# A nanobody interface with Methanofollis PBS lyase

## The starting design and how it sits

The starting design is a 115-residue nanobody (VHH) modelled against a mostly helical surface of PBS lyase from Methanofollis. The target sequence may represent a single domain of that protein.

Target sequence: MDESISSLIRALSDPDIEKRHAAEDAIVSMGEGAIMPLIEVLAGDGTESFRWYVARILARIGVTAIKPLIMTMVVNDDPVFRRYAAAALGSMGETAVEPLIAVFSSEDRELRGFAMLALCRIGKPAIESLKRLSACDDDVLKSCASLTLWKMGEEGIGGLVESIEQEETT

Starting nanobody: QLQLVESGGGLVQAGGSMRLSCAASRNVKINSIGWHRQAPGKQRELVAKILGELPLIADSVKGRFTISRDNTKNTVYLQMNSLKVEDTAVYYCAAFVVSEFRSYWGQGTQVTVSS

Folding the sequences together gives this model.
């Protein structure tokens, strides 16, 4: 099995596009068993384009990759790795919102920043949660949510304005 | 309304051990839970927390303190070994519940380490 995943990962670089697609599909079909090997590739010294490809494969695996990605981001403080992990999480949509918001409780400012980046990439599905969080009593959580909404552009700024108005009426 | 009920504090000699417990009053998903402490005249500081399932330990207590969670009892424990006088503080349980968009704090429990 481990040799099987190693050969599939090597096939992701095959010159033949059909072999690359077949390897990707096989890796996704493996599900949970492929997650840690793929994360190790993300943390390795491969090319930028290859690591982006692996991040997209992790996103295709889906919800079961969320916890391992976040756990690895917490312990691996390399900003290059954290950027790829955030991209993978940000491509998973709504299912990653709650776990990423939980990261705002971390004391690690850089880690919180990568969680914000991932939430920005998720976009619209994160706005309601971030809006509610921007009205809470905790200054750090409030700041993380507000900055994330601001970075999301027009839709995020609209949510931030609504949060400020609700806070004033209470 | 989530309440965090702390227990286990008190007086202990330097070099000794103590275990703190924090029980949540409701069965709700707690995304982050752990312990902070505040010594007289000092800022409150993180001691240890569990973020999701990952234990995070402050450098000042690494190797001496461990944190664990009993999922069946909605309770978190702080095991404190090799206690030092500088560990004397009020220890607060704190939890972050994402679904409620709120942090919760316990009342605090005094830990006093005598020389």
């Amino acid at each position: 099995m481990d040799e099987s995943i190693s050969s599939l990962i090597r096939a992701l670089s095959d010159p033949d596009i059909e072999k690359r697609h077949a390897a990707e599909d096989a890796i996704v079909s493996m599900g949970e068993g492929a997650i840690m090997p793929l994360i190790e590739v993300l943390a390795g010294d491969g090319t930028e384009s290859f690591r982006w490809y692996v991040a997209r494969i992790l996103a295709r695996i889906g919800v079961t990759a969320i916890k391992p990605l976040i756990m690895t981001m917490v312990v691996n403080d390399d900003p290059v790795f954290r950027r790829y992990a955030a991209a993978a999480l940000g491509s998973m949509g709504e299912t990653a919102v709650e776990p990423l918001i939980a990261v705002f409780s971390s004391e690690d400012r850089e880690l919180r920043g990568f969680a914000m980046l991932a939430l920005c990439r998720i976009g619209k599905p994160a706005i309601e949660s971030l809006k509610r969080l921007s009205a809470c009593d905790d200054d750090v959580l409030k700041s993380c949510a507000s900055l994330t909404l601001w970075k999301m552009g027009e839709e995020g700024i609209g949510g931030l304005v609504e949060s400020i108005e609700q806070e004033e009426t209470t | 309304q989530l309440q965090l009920v702390e227990s286990g504090g008190g007086l202990v000699q330097a070099g000794g051990s103590m275990r703190l417990s924090c029980a949540a009053s409701r069965n709700v998903k707690i995304n982050s839970i752990g312990w902070h402490r505040q010594a007289p005249g000092k800022q409150r500081e993180l001691v240890a927390k569990i973020l999701g399932e990952l234990p995070l330990i402050a450098d000042s207590v690494k190797g001496r303190f461990t944190i664990s969670r009993d999922n069946t009892k909605n309770t978190v424990y702080l095991q404190m070994n090799s206690l030092k006088v500088e560990d004397t503080a009020v220890y607060y349980c704190a939890a972050f519940v994402v679904s409620e968009f709120r942090s919760y704090w316990g009342q605090g429990t005094q830990v006093t380490v005598s020389s």

Residues are numbered sequentially along each chain, not by an antibody scheme. All structures and outcomes here are computational, with each verdict resting on a predicted interface and not on an experiment.

In the binder's CDR1, Lys29 forms a salt bridge with target Glu98, Asn31 hydrogen bonds to the same glutamate, and Ser32 hydrogen bonds to target Ser105. In CDR2, Lys49 bonds to the backbone of target Ser105 and Glu53 pairs with target Lys67, while Leu51, Leu54 and Leu56 cover the target's Met71, Val74, Val75, Ala102 and Val103. Framework Leu46 rests against target Glu107. From CDR3, Phe96 and Val98 lie over target Ile101 and Ala102, and the binder's Phe101 meets target Ser129, Arg132 and Leu133.

Each step makes one mutation in the parent sequence, meaning the best design so far, and is judged against it.

## CDR3 position 101 and the lysines of CDR1 and CDR2

Step 1 makes Phe101Ile in CDR3, and the modelled interface deteriorates sharply. The phenylalanine ring lies against target Ser129, Arg132 and Leu133, whereas the isoleucine variant cannot be placed reliably on the target. Isoleucine is also hydrophobic, so the site probably needs the flat face or reach of a ring.

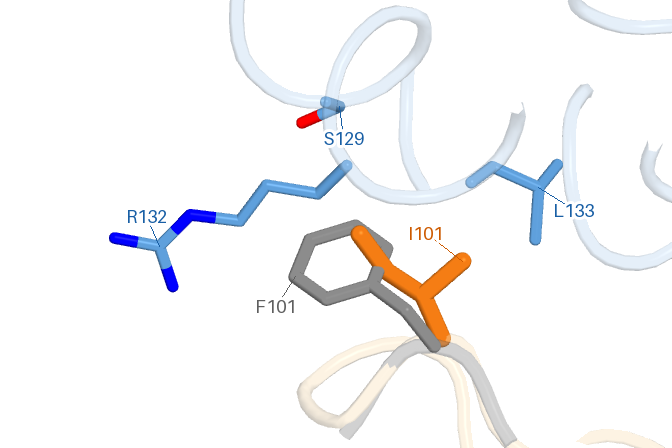
Phe101Ile overlaid on the parent pose, with the old side chain in gray, the new one in orange, and target Ser129, Arg132 and Leu133 in blue. The close-ups each come from a single predicted structure, whose polar contacts are dashed; the discussion ignores those that don't recur across predictions.

Step 2, Phe101Trp, is computed to be strongly unfavorable. The phenylalanine's packing again gives way to an uncertain binding mode. Aromatic character is evidently not enough, and the larger indole may not fit against this helix.

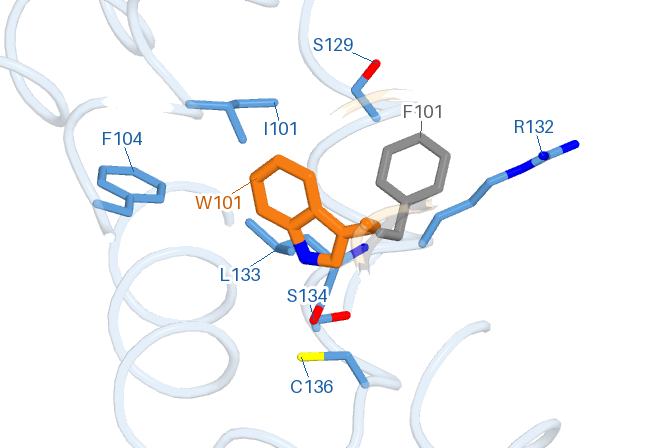
Phe101Trp overlaid on the parent pose, among target residues including Phe104, Ser129, Arg132 and Leu133.

With Lys29Asp in CDR1, step 3, the modelled interface deteriorates greatly. The lysine leans on target Glu98 and forms a salt bridge with it, while the variant has no dependable pose. Putting a short acidic side chain opposite a glutamate plausibly turns attraction into repulsion.

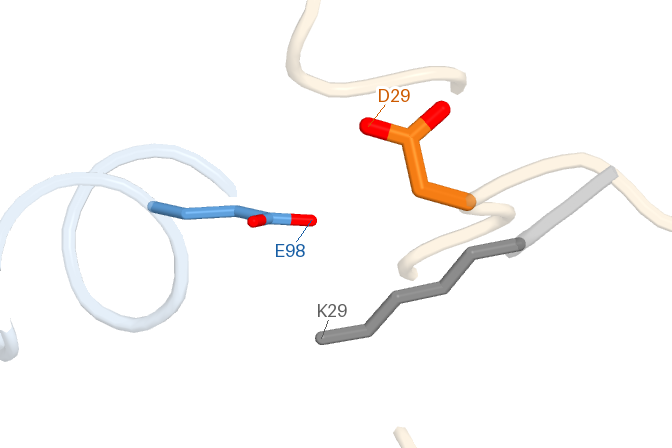
Lys29Asp superimposed on the parent pose beside target Glu98.

Step 4 introduces Lys49Ser in CDR2, which is computed to be highly unfavorable. Lysine donates a hydrogen bond to the backbone of target Ser105, and with serine the prediction no longer settles on a clear complex. Serine can also donate a hydrogen bond, but it is probably too short to span this gap.

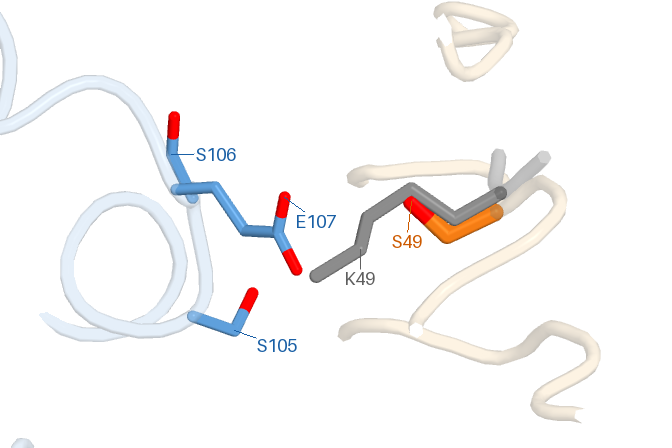
Lys49Ser beside target Ser105, Ser106 and Glu107.

In step 5, Phe101Tyr, the modelled interface improves. Tyrosine lies against target Ser129, Arg132 and Leu133 just as phenylalanine does, so the contacts do not explain the gain. It keeps the six-membered ring and adds a hydroxyl that may suit these partly polar surroundings. Tyr101 enters the parent sequence.

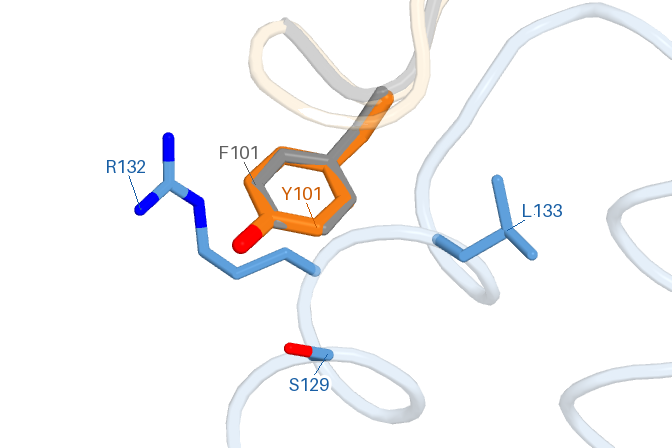
Phe101Tyr with target Ser129, Arg132 and Leu133.

## The CDR2 hydrophobic patch and the helix bearing target Ser105

Step 6, Leu54Val in CDR2, is computed to be favorable. In the current parent sequence the leucine touches target Val74 and Val75, whereas valine touches Met71 and Val74. Nearby, binder Leu51 trades contact with target Ala102 for Ser106. The shorter side chain may let the loop sit more comfortably on this nonpolar patch, and Val54 is carried forward.

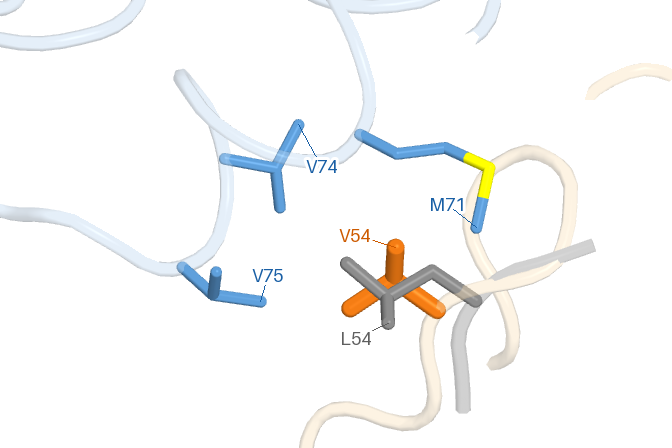
Leu54Val with target Met71, Val74 and Val75.

Step 7 makes Ser32Gly in CDR1, and the modelled interface deteriorates markedly. The hydrogen bond to target Ser105 disappears, glycine makes no lasting contact in its place, and binder Leu51 loses touch with target Ser106. The missing hydroxyl is the likely cause, although added backbone flexibility could contribute.

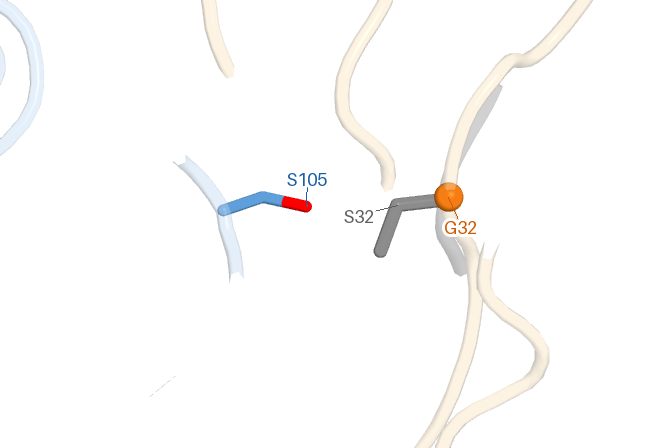
Ser32Gly next to target Ser105.

Leu51Glu in CDR2, step 8, is computed to be very unfavorable. Leucine sits against target Val103 and Ser106, while the glutamate variant finds no convincing placement. A carboxylate here would probably have to shed water against a largely nonpolar surface, with no positive charge to compensate.

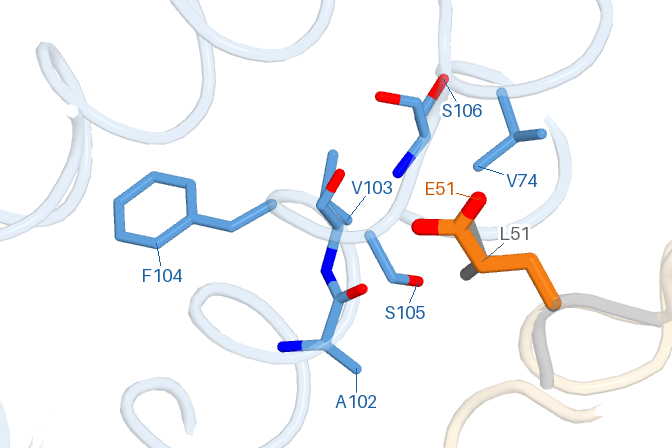
Leu51Glu overlaid on the parent pose near target Val74, Ala102, Val103 and Ser106.

The mutation in step 9 is Phe96Ala in CDR3, and the modelled interface deteriorates severely. The ring spans target Ile101, Ala102, Ser105, Leu133 and Leu141, and without it the binder's position becomes uncertain. A methyl group presumably leaves most of this hydrophobic space between helices unfilled.

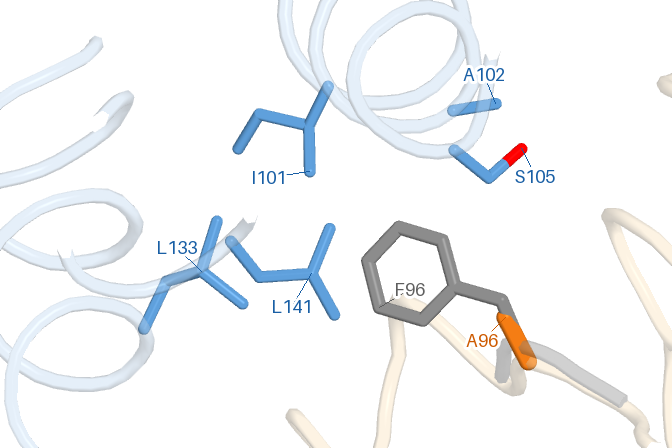
Phe96Ala superimposed on the parent pose, with target Ile101, Ala102, Ser105, Leu133 and Leu141.

Step 10, Val54Ile, is computed to be unfavorable. Isoleucine keeps valine's contacts with target Met71 and Val74 and adds Val75. Binder Leu51 regains target Ala102, but binder Glu53 stops packing against target Lys67. Since valine outperforms both leucine and isoleucine, extra bulk here may shift the loop at a cost that the added contacts do not repay.

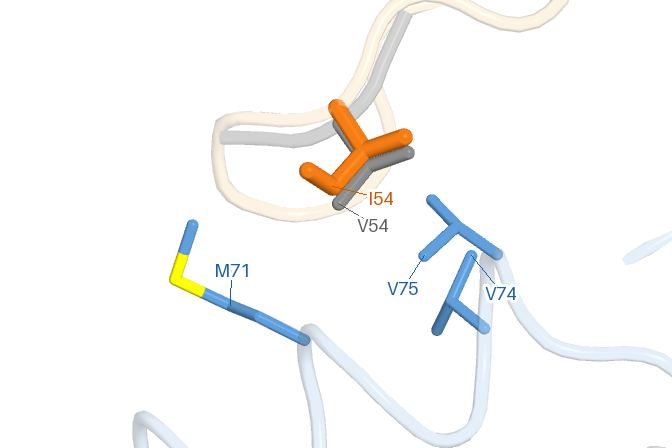
Val54Ile with target Met71, Val74 and Val75.

Step 11 brings Gly52Leu to CDR2, and the modelled interface improves. Glycine has no consistent contact with the target, whereas leucine reaches target Ile70, Pro99 and Ala102. Binder Leu51 also returns to Ala102. The new side chain appears to fill a vacant nonpolar space, and Leu52 joins Val54 and Tyr101 in the parent sequence.

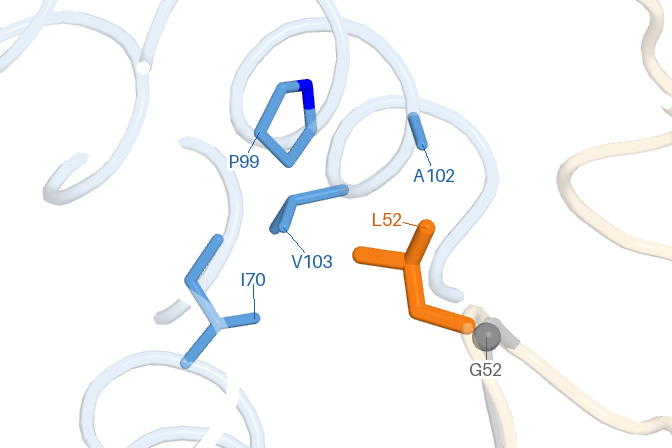
Gly52Leu among target Ile70, Pro99, Ala102 and Val103.

## The CDR3 contacts and CDR1 position 32

Step 12, Phe96Gln, is computed to be strongly unfavorable. In place of the ring's broad packing, glutamine only grazes target Ser105 and Leu141. A salt bridge that the parent sequence makes between binder Lys49 and target Glu107 is lost too. Together with the alanine result, this suggests that the site needs a large nonpolar surface, which a flexible amide side chain cannot supply.

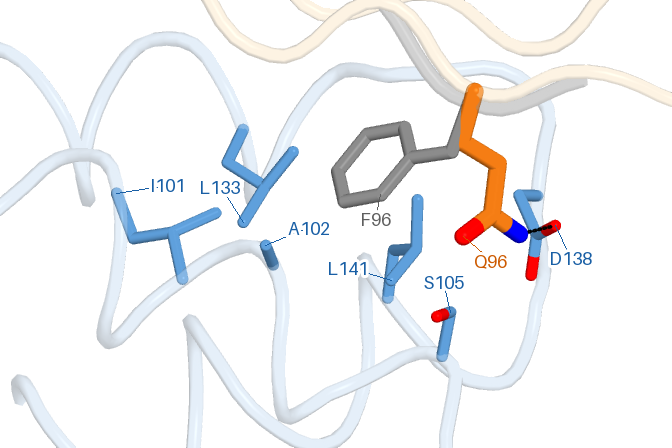
Phe96Gln with target Ile101, Ala102, Ser105, Leu133, Asp138 and Leu141.

Step 13 makes the reversion Tyr101Phe, and the modelled interface is essentially unchanged. In this parent sequence the tyrosine hydrogen bonds to target Ser129. Phenylalanine gives up that bond but still lies against Ser129, Arg132 and Leu133. The ring therefore seems to do most of the work, and tyrosine's advantage in step 5 may depend on the rest of the sequence. Tyr101 stays.

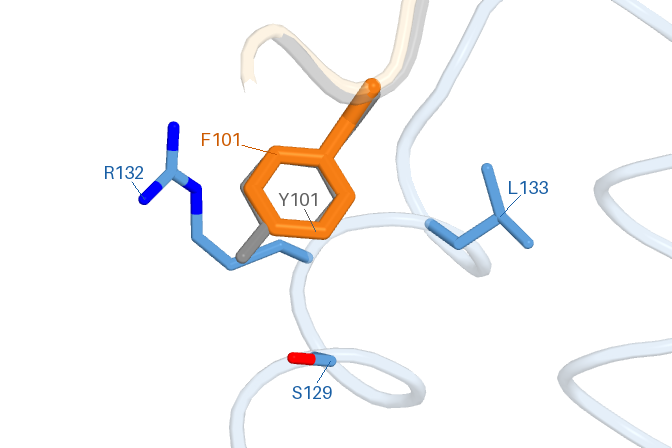
Tyr101Phe with target Ser129, Arg132 and Leu133.

Ser103Lys in CDR3, step 14, is computed to be about neutral. Serine hydrogen bonds to target Asp138, while lysine forms a salt bridge with it and lies along both Asp138 and Leu141. The cost of ordering and desolvating a long charged side chain may offset these contacts. The parent sequence keeps Ser103.

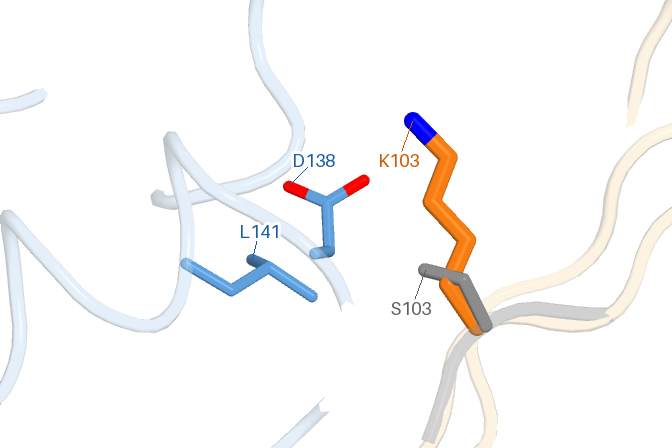
Ser103Lys beside target Asp138 and Leu141.

With Tyr101Asp in step 15, the modelled interface deteriorates. Tyrosine's hydrogen bond and its packing on target Ser129, Arg132 and Leu133 are gone, and the binder adopts a different pose in which Asp101 pairs with target Arg109. That salt bridge belongs to another arrangement and apparently does not make up for losing the ring.

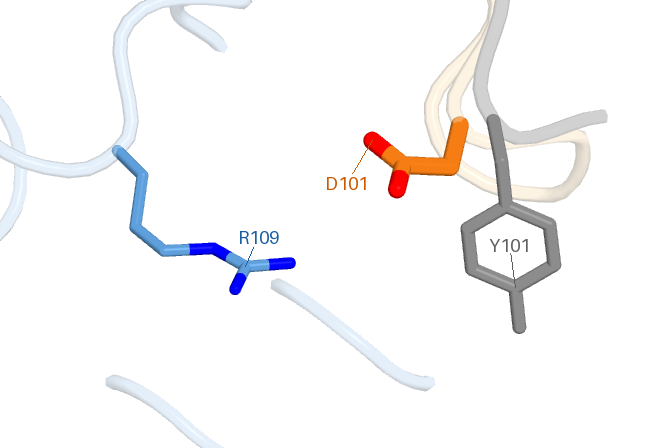
Tyr101Asp with target Arg109, the parent binder overlaid on the variant's pose.

Step 16 applies Ser32Gly to the parent sequence that now carries Leu52, and it is computed to be unfavorable. The bond to target Ser105 is again lost with nothing to replace it. Binder Lys49 also loses its salt bridge with target Glu107, and binder Leu51 its contact with target Val103. The penalty is smaller than in step 7, perhaps because Leu52 helps hold the binder in place.

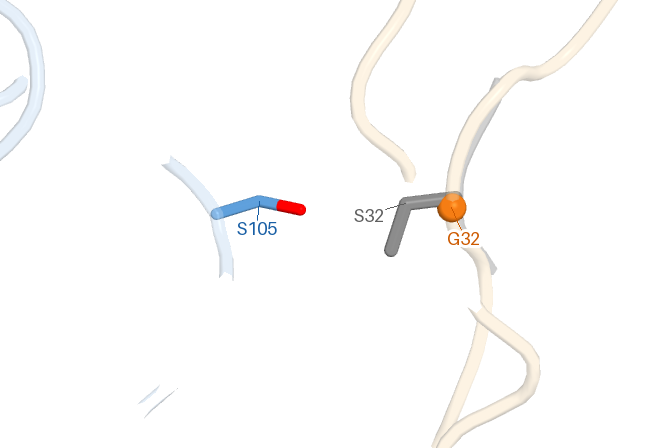
Ser32Gly shown with target Ser105.

## The whole interface

The best design overall comes from step 11 and combines Gly52Leu, Leu54Val and Phe101Tyr. Its modelled interface improves greatly on that of the starting design and is predicted with confidence.

Final nanobody: QLQLVESGGGLVQAGGSMRLSCAASRNVKINSIGWHRQAPGKQRELVAKILLEVPLIADSVKGRFTISRDNTKNTVYLQMNSLKVEDTAVYYCAAFVVSEYRSYWGQGTQVTVSS

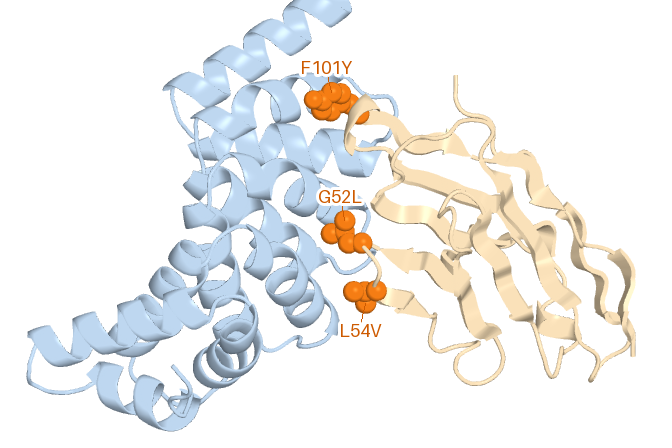
The final complex, with the target in pale blue, the binder in pale orange, and the side chains from Gly52Leu, Leu54Val and Phe101Tyr as orange spheres.

In the binder's CDR3, the predictions favor aromatic rings of a particular size. Phe96 covers the hydrophobic surface around target Ile101, Leu133 and Leu141, and either tyrosine or phenylalanine at position 101 suits the helix bearing target Ser129 and Arg132. Binder position 103 is more tolerant, accepting serine or lysine opposite target Asp138.

In CDR2, they favor nonpolar side chains matched to the available space: leucine at 51 over target Ala102 and Val103, leucine at 52 reaching target Ile70 and Pro99, and the smaller valine at 54 against target Met71 and Val74. Around this packing, they favor keeping binder Lys29 opposite target Glu98, binder Ser32 bonded to target Ser105, and binder Lys49 reaching the target's Ser105 backbone and Glu107.

The binder changes that the predictions disfavor are acidic residues at 29, 51 or 101, shortened side chains at 32 or 49, a small or polar replacement for Phe96, isoleucine or tryptophan at 101, and aliphatic side chains larger than valine at 54.